# Stepwise changes to a minibinder for triphosphoribosyl-dephospho-CoA synthase

The target is triphosphoribosyl-dephospho-CoA synthase from unclassified Candidatus Altiarchaeales.

Target sequence, possibly a single domain: MLKCDIDSVNLCDAIKLAKAGGLGTANKFDLNNEKLKDDLIKNNLNFYDLLKLSAGKDRLAEELTTGMNITFKHSGVLAGTYEKSNDIFYSIVQTYMIILSKFPDTLIARKCGFDTAKEVSRRAEEVLKGKNSIENFDRYLRGKGNKLNPGTTADIIAACLFVAMLRGLRL

Starting minibinder: MEYSLRDESRAILAILRYFAHRGRDGEEEEFYEYYIEAERRFGRSALRRIGLRILRIAIAVYRRLRR

Modelled complex:
Amino acid sequence: MLKCDIDSVNLCDAIKLAKAGGLGTANKFDLNNEKLKDDLIKNNLNFYDLLKLSAGKDRLAEELTTGMNITFKHSGVLAGTYEKSNDIFYSIVQTYMIILSKFPDTLIARKCGFDTAKEVSRRAEEVLKGKNSIENFDRYLRGKGNKLNPGTTADIIAACLFVAMLRGLRL
Amino acid sequence: MEYSLRDESRAILAILRYFAHRGRDGEEEEFYEYYIEAERRFGRSALRRIGLRILRIAIAVYRRLRR
Repeated sequence: MLKCDIDSVNLCDAIKLAKAGGLGTANKFDLNNEKLKDDLIKNNLNFYDLLKLSAGKDRLAEELTTGMNITFKHSGVLAGTYEKSNDIFYSIVQTYMIILSKFPDTLIARKCGFDTAKEVSRRAEEVLKGKNSIENFDRYLRGKGNKLNPGTTADIIAACLFVAMLRGLRL
Repeated sequence: MEYSLRDESRAILAILRYFAHRGRDGEEEEFYEYYIEAERRFGRSALRRIGLRILRIAIAVYRRLRR
């Protein structure tokens, strides 16, 4: 049975982790980490409104301000894969590749253009079909100096895993 | 620092495992070592940035589910 008390213990730990890290060097687009923390804990309204400003440019922001359809569906894919494989890391990577193959990454699109984001998606599909290895794909992503980092897809994977945990998946 | 897809997946897993198991005797030490391995791969600064993203995502998902 999942012991998931996200509102009290895990939220406090996440705040401590964010506060303890290099987050004290938050860039100016992150305005003020202490203010953001206060808004997230004491008043939740402004965070949702900030996400709306990013909708359309950032797939995670769009997911969180609309129906979260990609997240909910692929949370189920992740959980189902784990039930079959009993390998959580494999399940995360498999789900990551599935999402990336279907939905061009919006961070790559902003940095490198939509055609490049589509090519990354096509290559992810090749890995899923056994036409390329994950090792070669990882090497390809690193070959452009971090511009091919599918960071938006990674954010969606974090959301998928979190939703799966709320639904009872045990890590 | 350059990320591989698998390295970022390991960091996400390590952070969420740590959150899920914090305060449990015997489990926390095991997941702490997994977190340290992820830190060795990414670097401390990058892993902490991922943690902030996970915090924002967790709160946003929680609020969305309660609406």

All structures and binding effects here are computed predictions, not laboratory measurements.

## 1. R64Q

R64Q, in the binder's third helix, is predicted to be tolerated. Glutamine still rests against target M68 but loses arginine's hydrogen bond to the backbone of target T66, which therefore seems dispensable. The starting design remains the baseline.

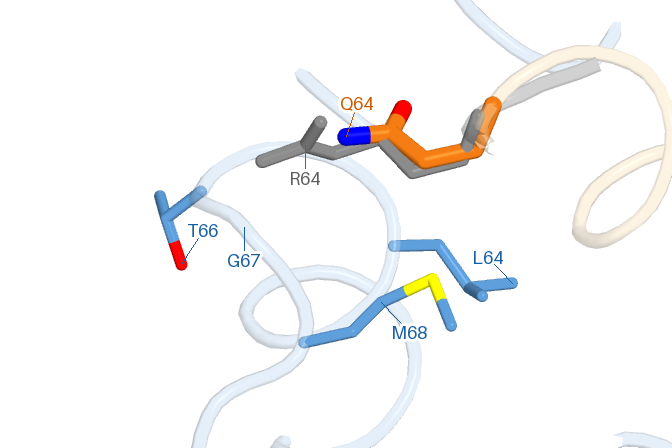
R64Q near target T66 and M68, with the old side chain gray, the new one orange and target residues blue. Dashes in these pictures mark polar contacts in a single prediction; the discussion ignores those that don't recur across predictions.

## 2. R6L

R6L, in the first helix, is expected to enhance affinity. Leucine gives up salt bridges to target E135 and D138 but keeps contact with F89, I134 and D138, while binder S4 gains a hydrogen bond to that aspartate. A compact hydrophobic side chain probably suits this partly nonpolar patch better. The mutant becomes the baseline.

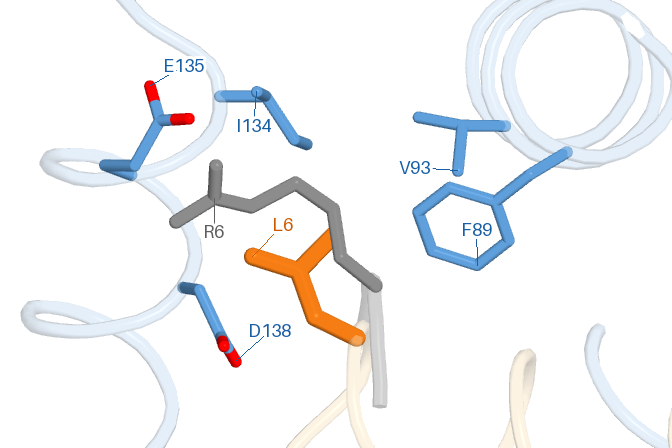
R6L among target F89, I134, E135 and D138.

## 3. I54V

Predicted affinity is higher with I54V, which is carried forward. Both side chains only graze target A158 from the third helix. The binder shifts, and the contacts do not explain the gain.

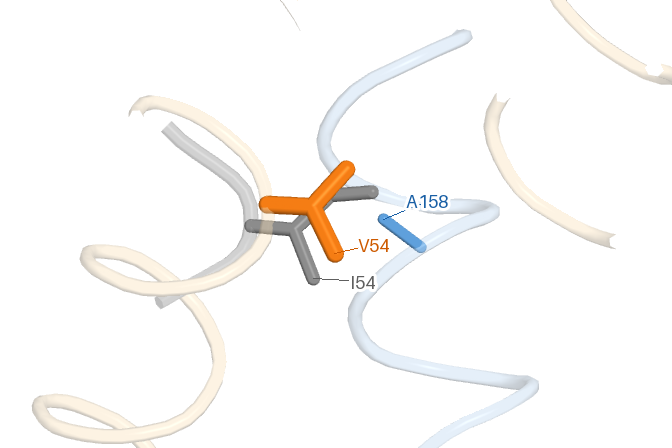
I54V beside target A158.

## 4. R17K and A20Y

Together, R17K and A20Y in the first helix are predicted to impair binding. Lysine keeps arginine's contact with target L171. Where alanine only brushed target M165, tyrosine lies against M165 and L166 and hydrogen-bonds to the M165 backbone. However, binder L16 loses that methionine and binder H21 loses its bond to the target L171 backbone, possibly offsetting the gains. The baseline stands.

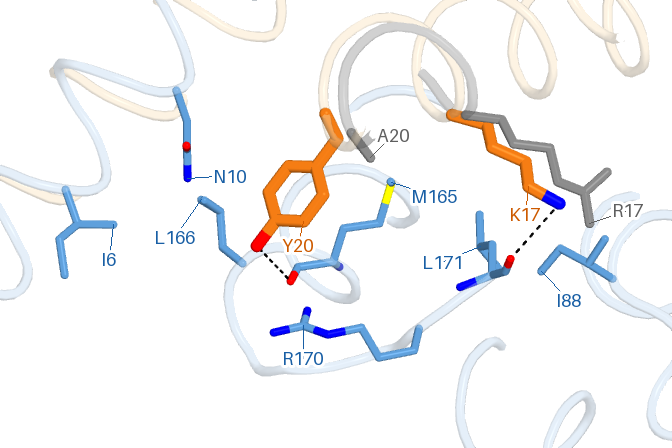
R17K and A20Y near target M165, L166 and L171.

## 5. A20Y and R56A

Pairing A20Y with R56A is expected to reduce affinity sharply, and neither is kept. Third-helix R56 had only slight contact with target N44 and F47. The mutant cannot be placed reliably on the target, leaving the cause unclear.

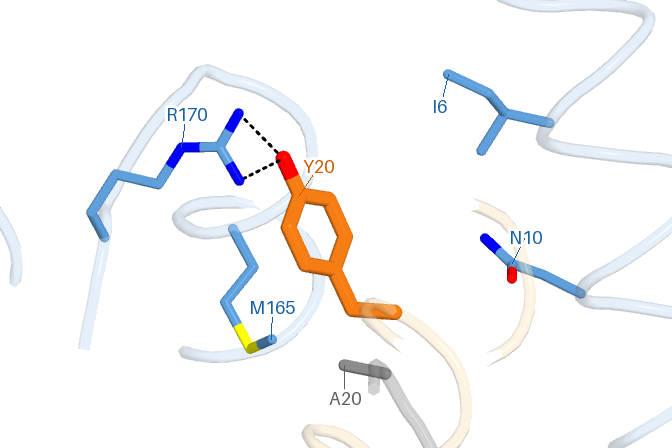
A20Y near target I6, N10, M165 and R170.

## 6. L16A

L16A alone is predicted to be very damaging. Leucine reaches from the first helix to target L161 and M165, whereas alanine reaches only L161. The lost hydrophobic contact likely goes unreplaced in this design, so the baseline keeps leucine.

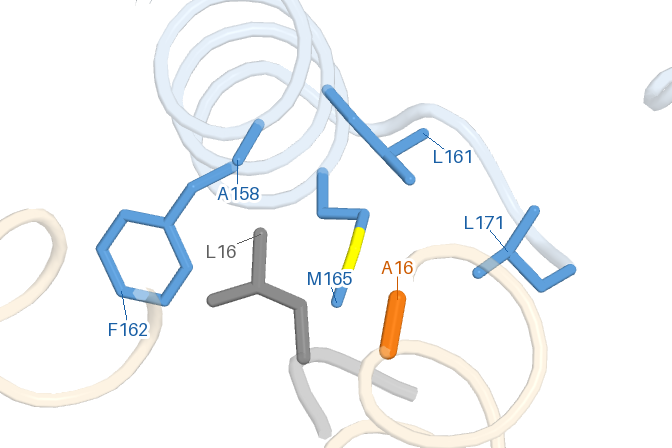
L16A facing target L161, F162 and M165.

## 7. R10S, V61E and R67M

With R10S, V61E and R67M, predicted affinity is far lower, and the baseline is unchanged. Previously, binder R10 leaned on target F89, V61 on target M68 and F162, and R67 faintly on target Y48. No dependable binding arrangement emerges. Burying a charge at binder position 61 is a plausible cause, though it is not tested alone.

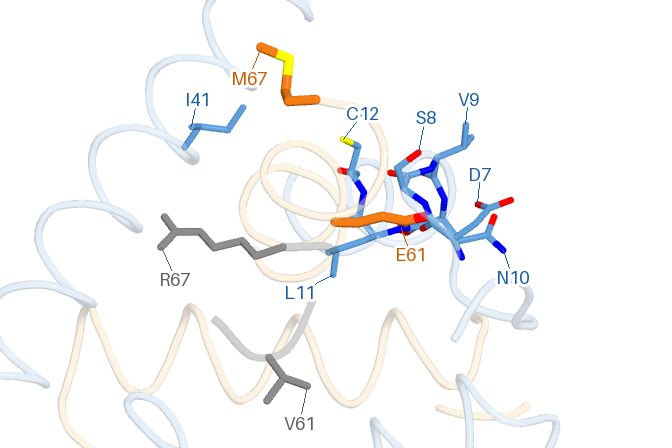
V61E and R67M, laid onto the earlier design's pose, near target residues D7 to C12 and I41.

## 8. E2N and R10E

The mutant carrying E2N and R10E is predicted to bind less well and is set aside. In the binder's opening loop, asparagine turns a glancing contact with target N146 into a hydrogen bond. Glutamate, however, scarcely reaches target F89, perhaps because it covers an aromatic ring less well than arginine.

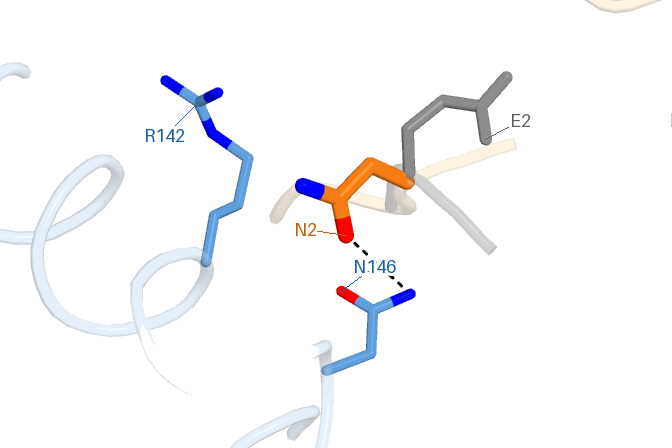
E2N beside target R142 and N146.

## 9. L5I, R17K and A20Y

Combining L5I, R17K and A20Y is expected to reduce affinity greatly. First-helix isoleucine keeps target Y96 and L141 but trades M97 for contacts including F137 and P150. Lysine still meets target L171, while tyrosine touches target M165 without a hydrogen bond. The binder's L16 and H21 suffer the same losses as in mutant 4, which may contribute. Nothing is carried forward.

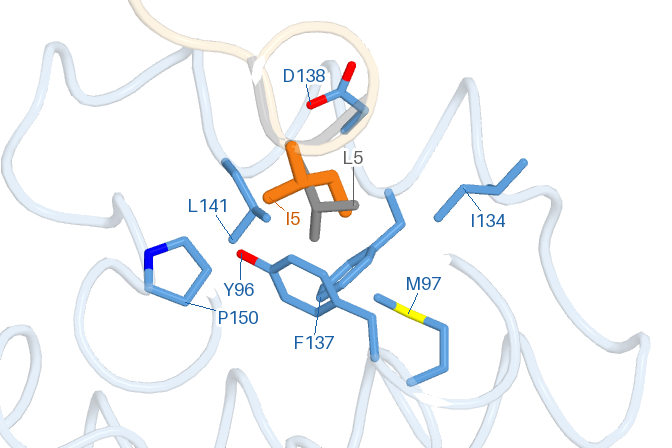
L5I among target Y96, M97, F137, L141 and P150.

## 10. L6F and E8Y

L6F with E8Y is predicted to impair binding severely, so the baseline holds. Phenylalanine meets the same target residues as leucine: F89, V93, I134 and D138. Tyrosine finds no lasting partner where glutamate skimmed target N149 and A154. Added bulk may displace the first helix, since binder S4 loses its hydrogen bond to target D138.

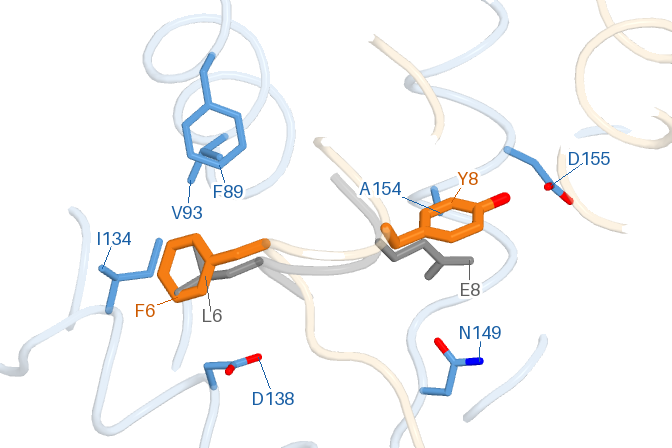
L6F and E8Y near target F89, V93, I134, N149 and A154.

## 11. Y3L and R22L

Two loop replacements, Y3L and R22L, are predicted to be advantageous and give a new baseline. Position 3 loses its contacts with target N146 and N149, although binder E2 now hydrogen-bonds to N149. R22 had no consistent partner, whereas leucine settles against target D13, A14 and L17. This partly hydrophobic contact may help, but the two replacements cannot be credited separately.

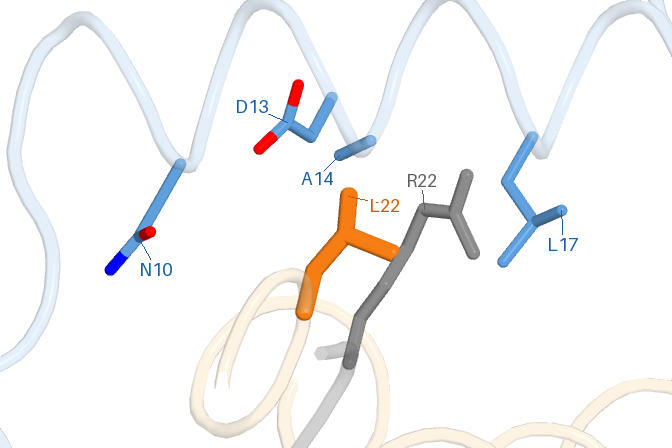
R22L beside target D13, A14 and L17.

## 12. A20Y

On its own, A20Y leaves predicted affinity about the same and is not adopted. Tyrosine again covers target M165 and L166 and bonds to the M165 backbone. Binder L16 moves from target M165 toward A158 and F162, and binder L13 loses target L171, so gains and losses may cancel. This suggests that tyrosine alone does not account for the earlier setbacks.

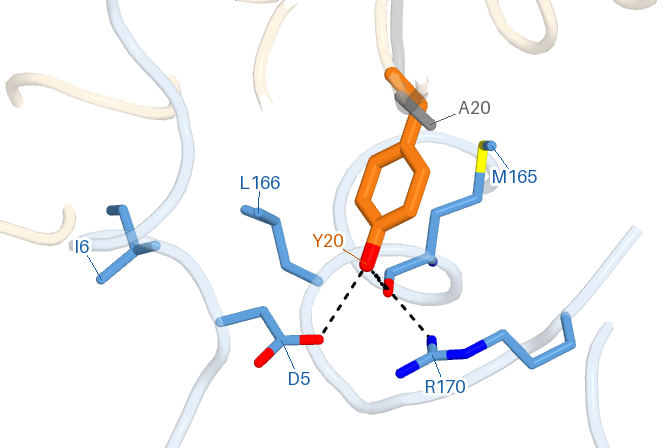
A20Y against target M165 and L166.

## 13. L16A, A20Y and A58G

Together, L16A, A20Y and A58G are predicted to improve binding, and this mutant becomes the baseline. Binder A16 touches target L161 and F162, while Y20 takes over target M165 and makes its backbone hydrogen bond. Third-helix glycine largely withdraws from target F162, which binder F19 and V54 now contact, and binder F31 gains target L171.

Tyrosine may supply what L16A alone removed, with the smaller residues making room for the binder to resettle. Only the combination is shown to help.

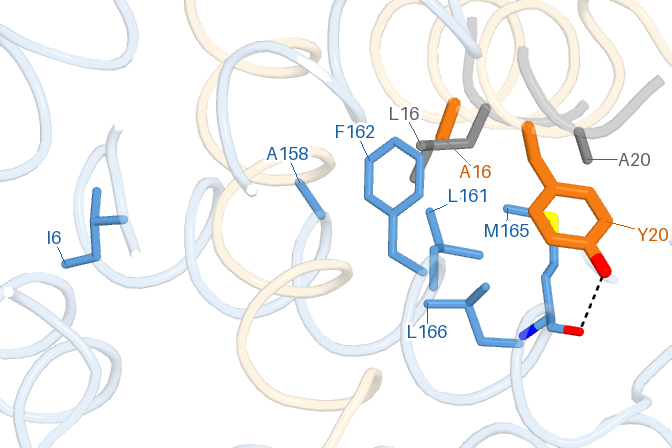
L16A and A20Y around target L161, F162, M165 and L166.

## 14. V61Y

Predicted affinity is much lower with V61Y, and valine stays. Valine fits against target A159, F162 and V163, whereas tyrosine extends to F72, V163 and L166. Binder A16 and F19 both lose target F162, suggesting that the large ring pushes the binder out of place.

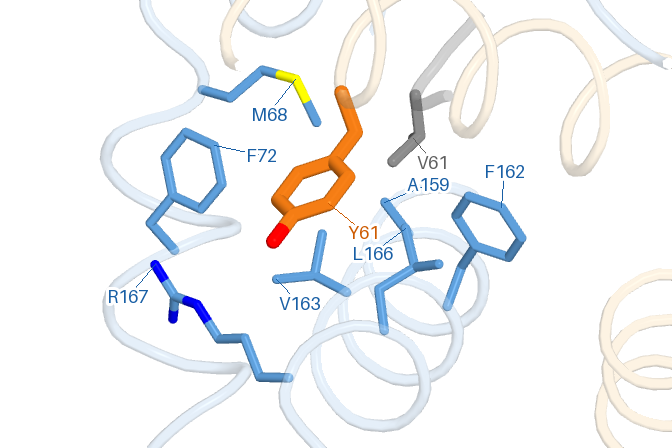
V61Y among target F72, A159, F162, V163 and L166.

## 15. L3S, F19Y and R56I

L3S, F19Y and R56I are jointly predicted to be highly damaging, and the baseline is retained. Serine adds only fleeting contact with target R142 and N146, tyrosine preserves contact with target F162, and isoleucine keeps target F47 but loses N43. Binder E2 and F31 also lose their holds on target N149 and L171, respectively. No single cause stands out.

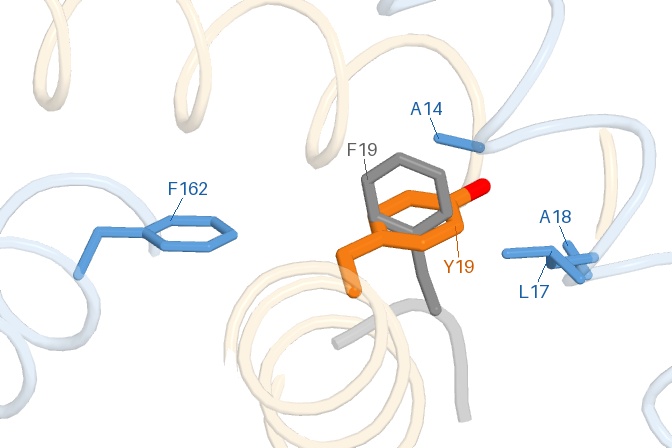
F19Y near target A14, L17, A18 and F162.

## 16. L5I and R24K

L5I with R24K is predicted to be tolerated, without displacing the baseline. Isoleucine retains leucine's contacts and adds target F137 and P150, but binder S4 loses its hydrogen bond to target D138, perhaps cancelling the benefit. Neither side chain at loop position 24 engages the target consistently.

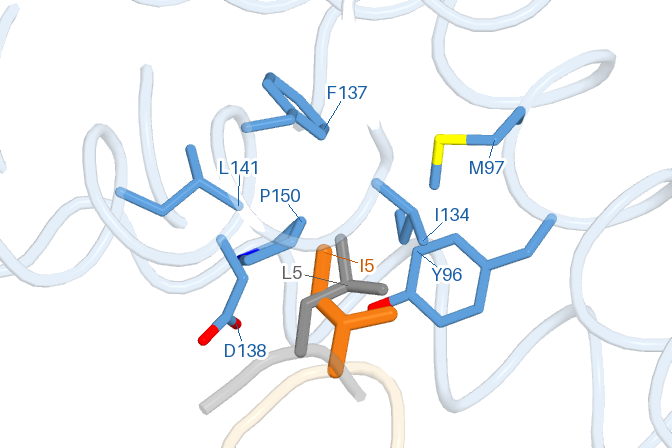
L5I near target Y96, M97, F137, D138 and P150.

## 17. R17I, F19M and Y35F

The combination of R17I, F19M and Y35F is expected to reduce affinity substantially and is not kept. Isoleucine still meets target L171, and methionine still meets target F162. In the second helix, position 35 loses target F29 and binder F31 loses target L171. Weaker anchoring of that helix may contribute.

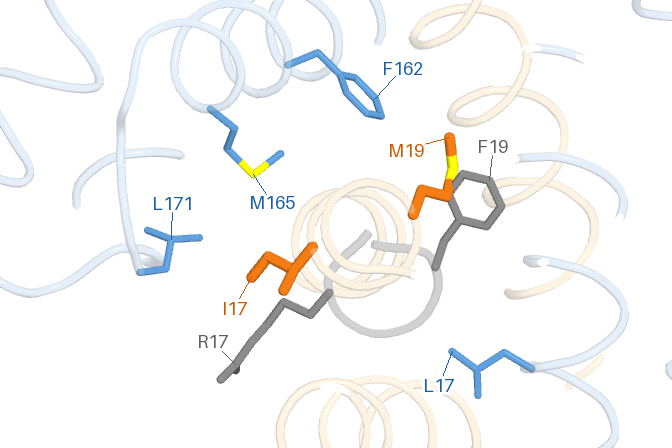
R17I and F19M near target F162, M165 and L171.

## The final design and what the target favors

Mutant 13 is the best design overall, with a confidently modelled interface and predicted binding far better than at the start. It carries Y3L, R6L, L16A, A20Y, R22L, I54V and A58G.

Final sequence: MELSLLDESRAILAIARYFYHLGRDGEEEEFYEYYIEAERRFGRSALRRIGLRVLRIGIAVYRRLRR

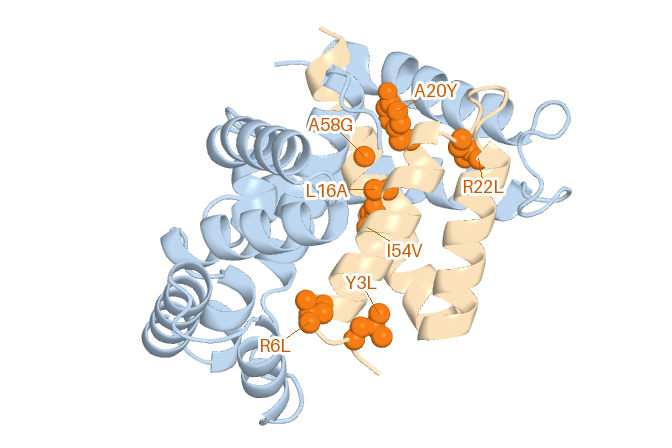
The final complex, with the target pale blue, the binder pale orange and side chains that differ from the start as orange spheres.

The predictions favor a largely hydrophobic interface carried by the binder's first and third helices. Position 5 accepts leucine or isoleucine against target Y96, M97 and L141. Position 6 favors leucine over arginine beside target F89 and I134, even at the cost of salt bridges. Binder I12, L13, I57 and L65 add nonpolar contacts that remain untested.

Around target F162 and M165, the favored arrangement combines small residues at binder positions 16 and 58 with tyrosine at 20, alongside F19, V54 and a compact V61. Polar links include binder S4 to target D138, and salt bridges from binder R53 to target D155 and binder E27 to target R170.

The predictions argue against shrinking binder position 16 alone or placing a large ring at 61. Less certainly, because these come from combined replacements, they disfavor glutamate at 10 or 61, aromatic bulk at 6 and 8, and replacing R17 or R56.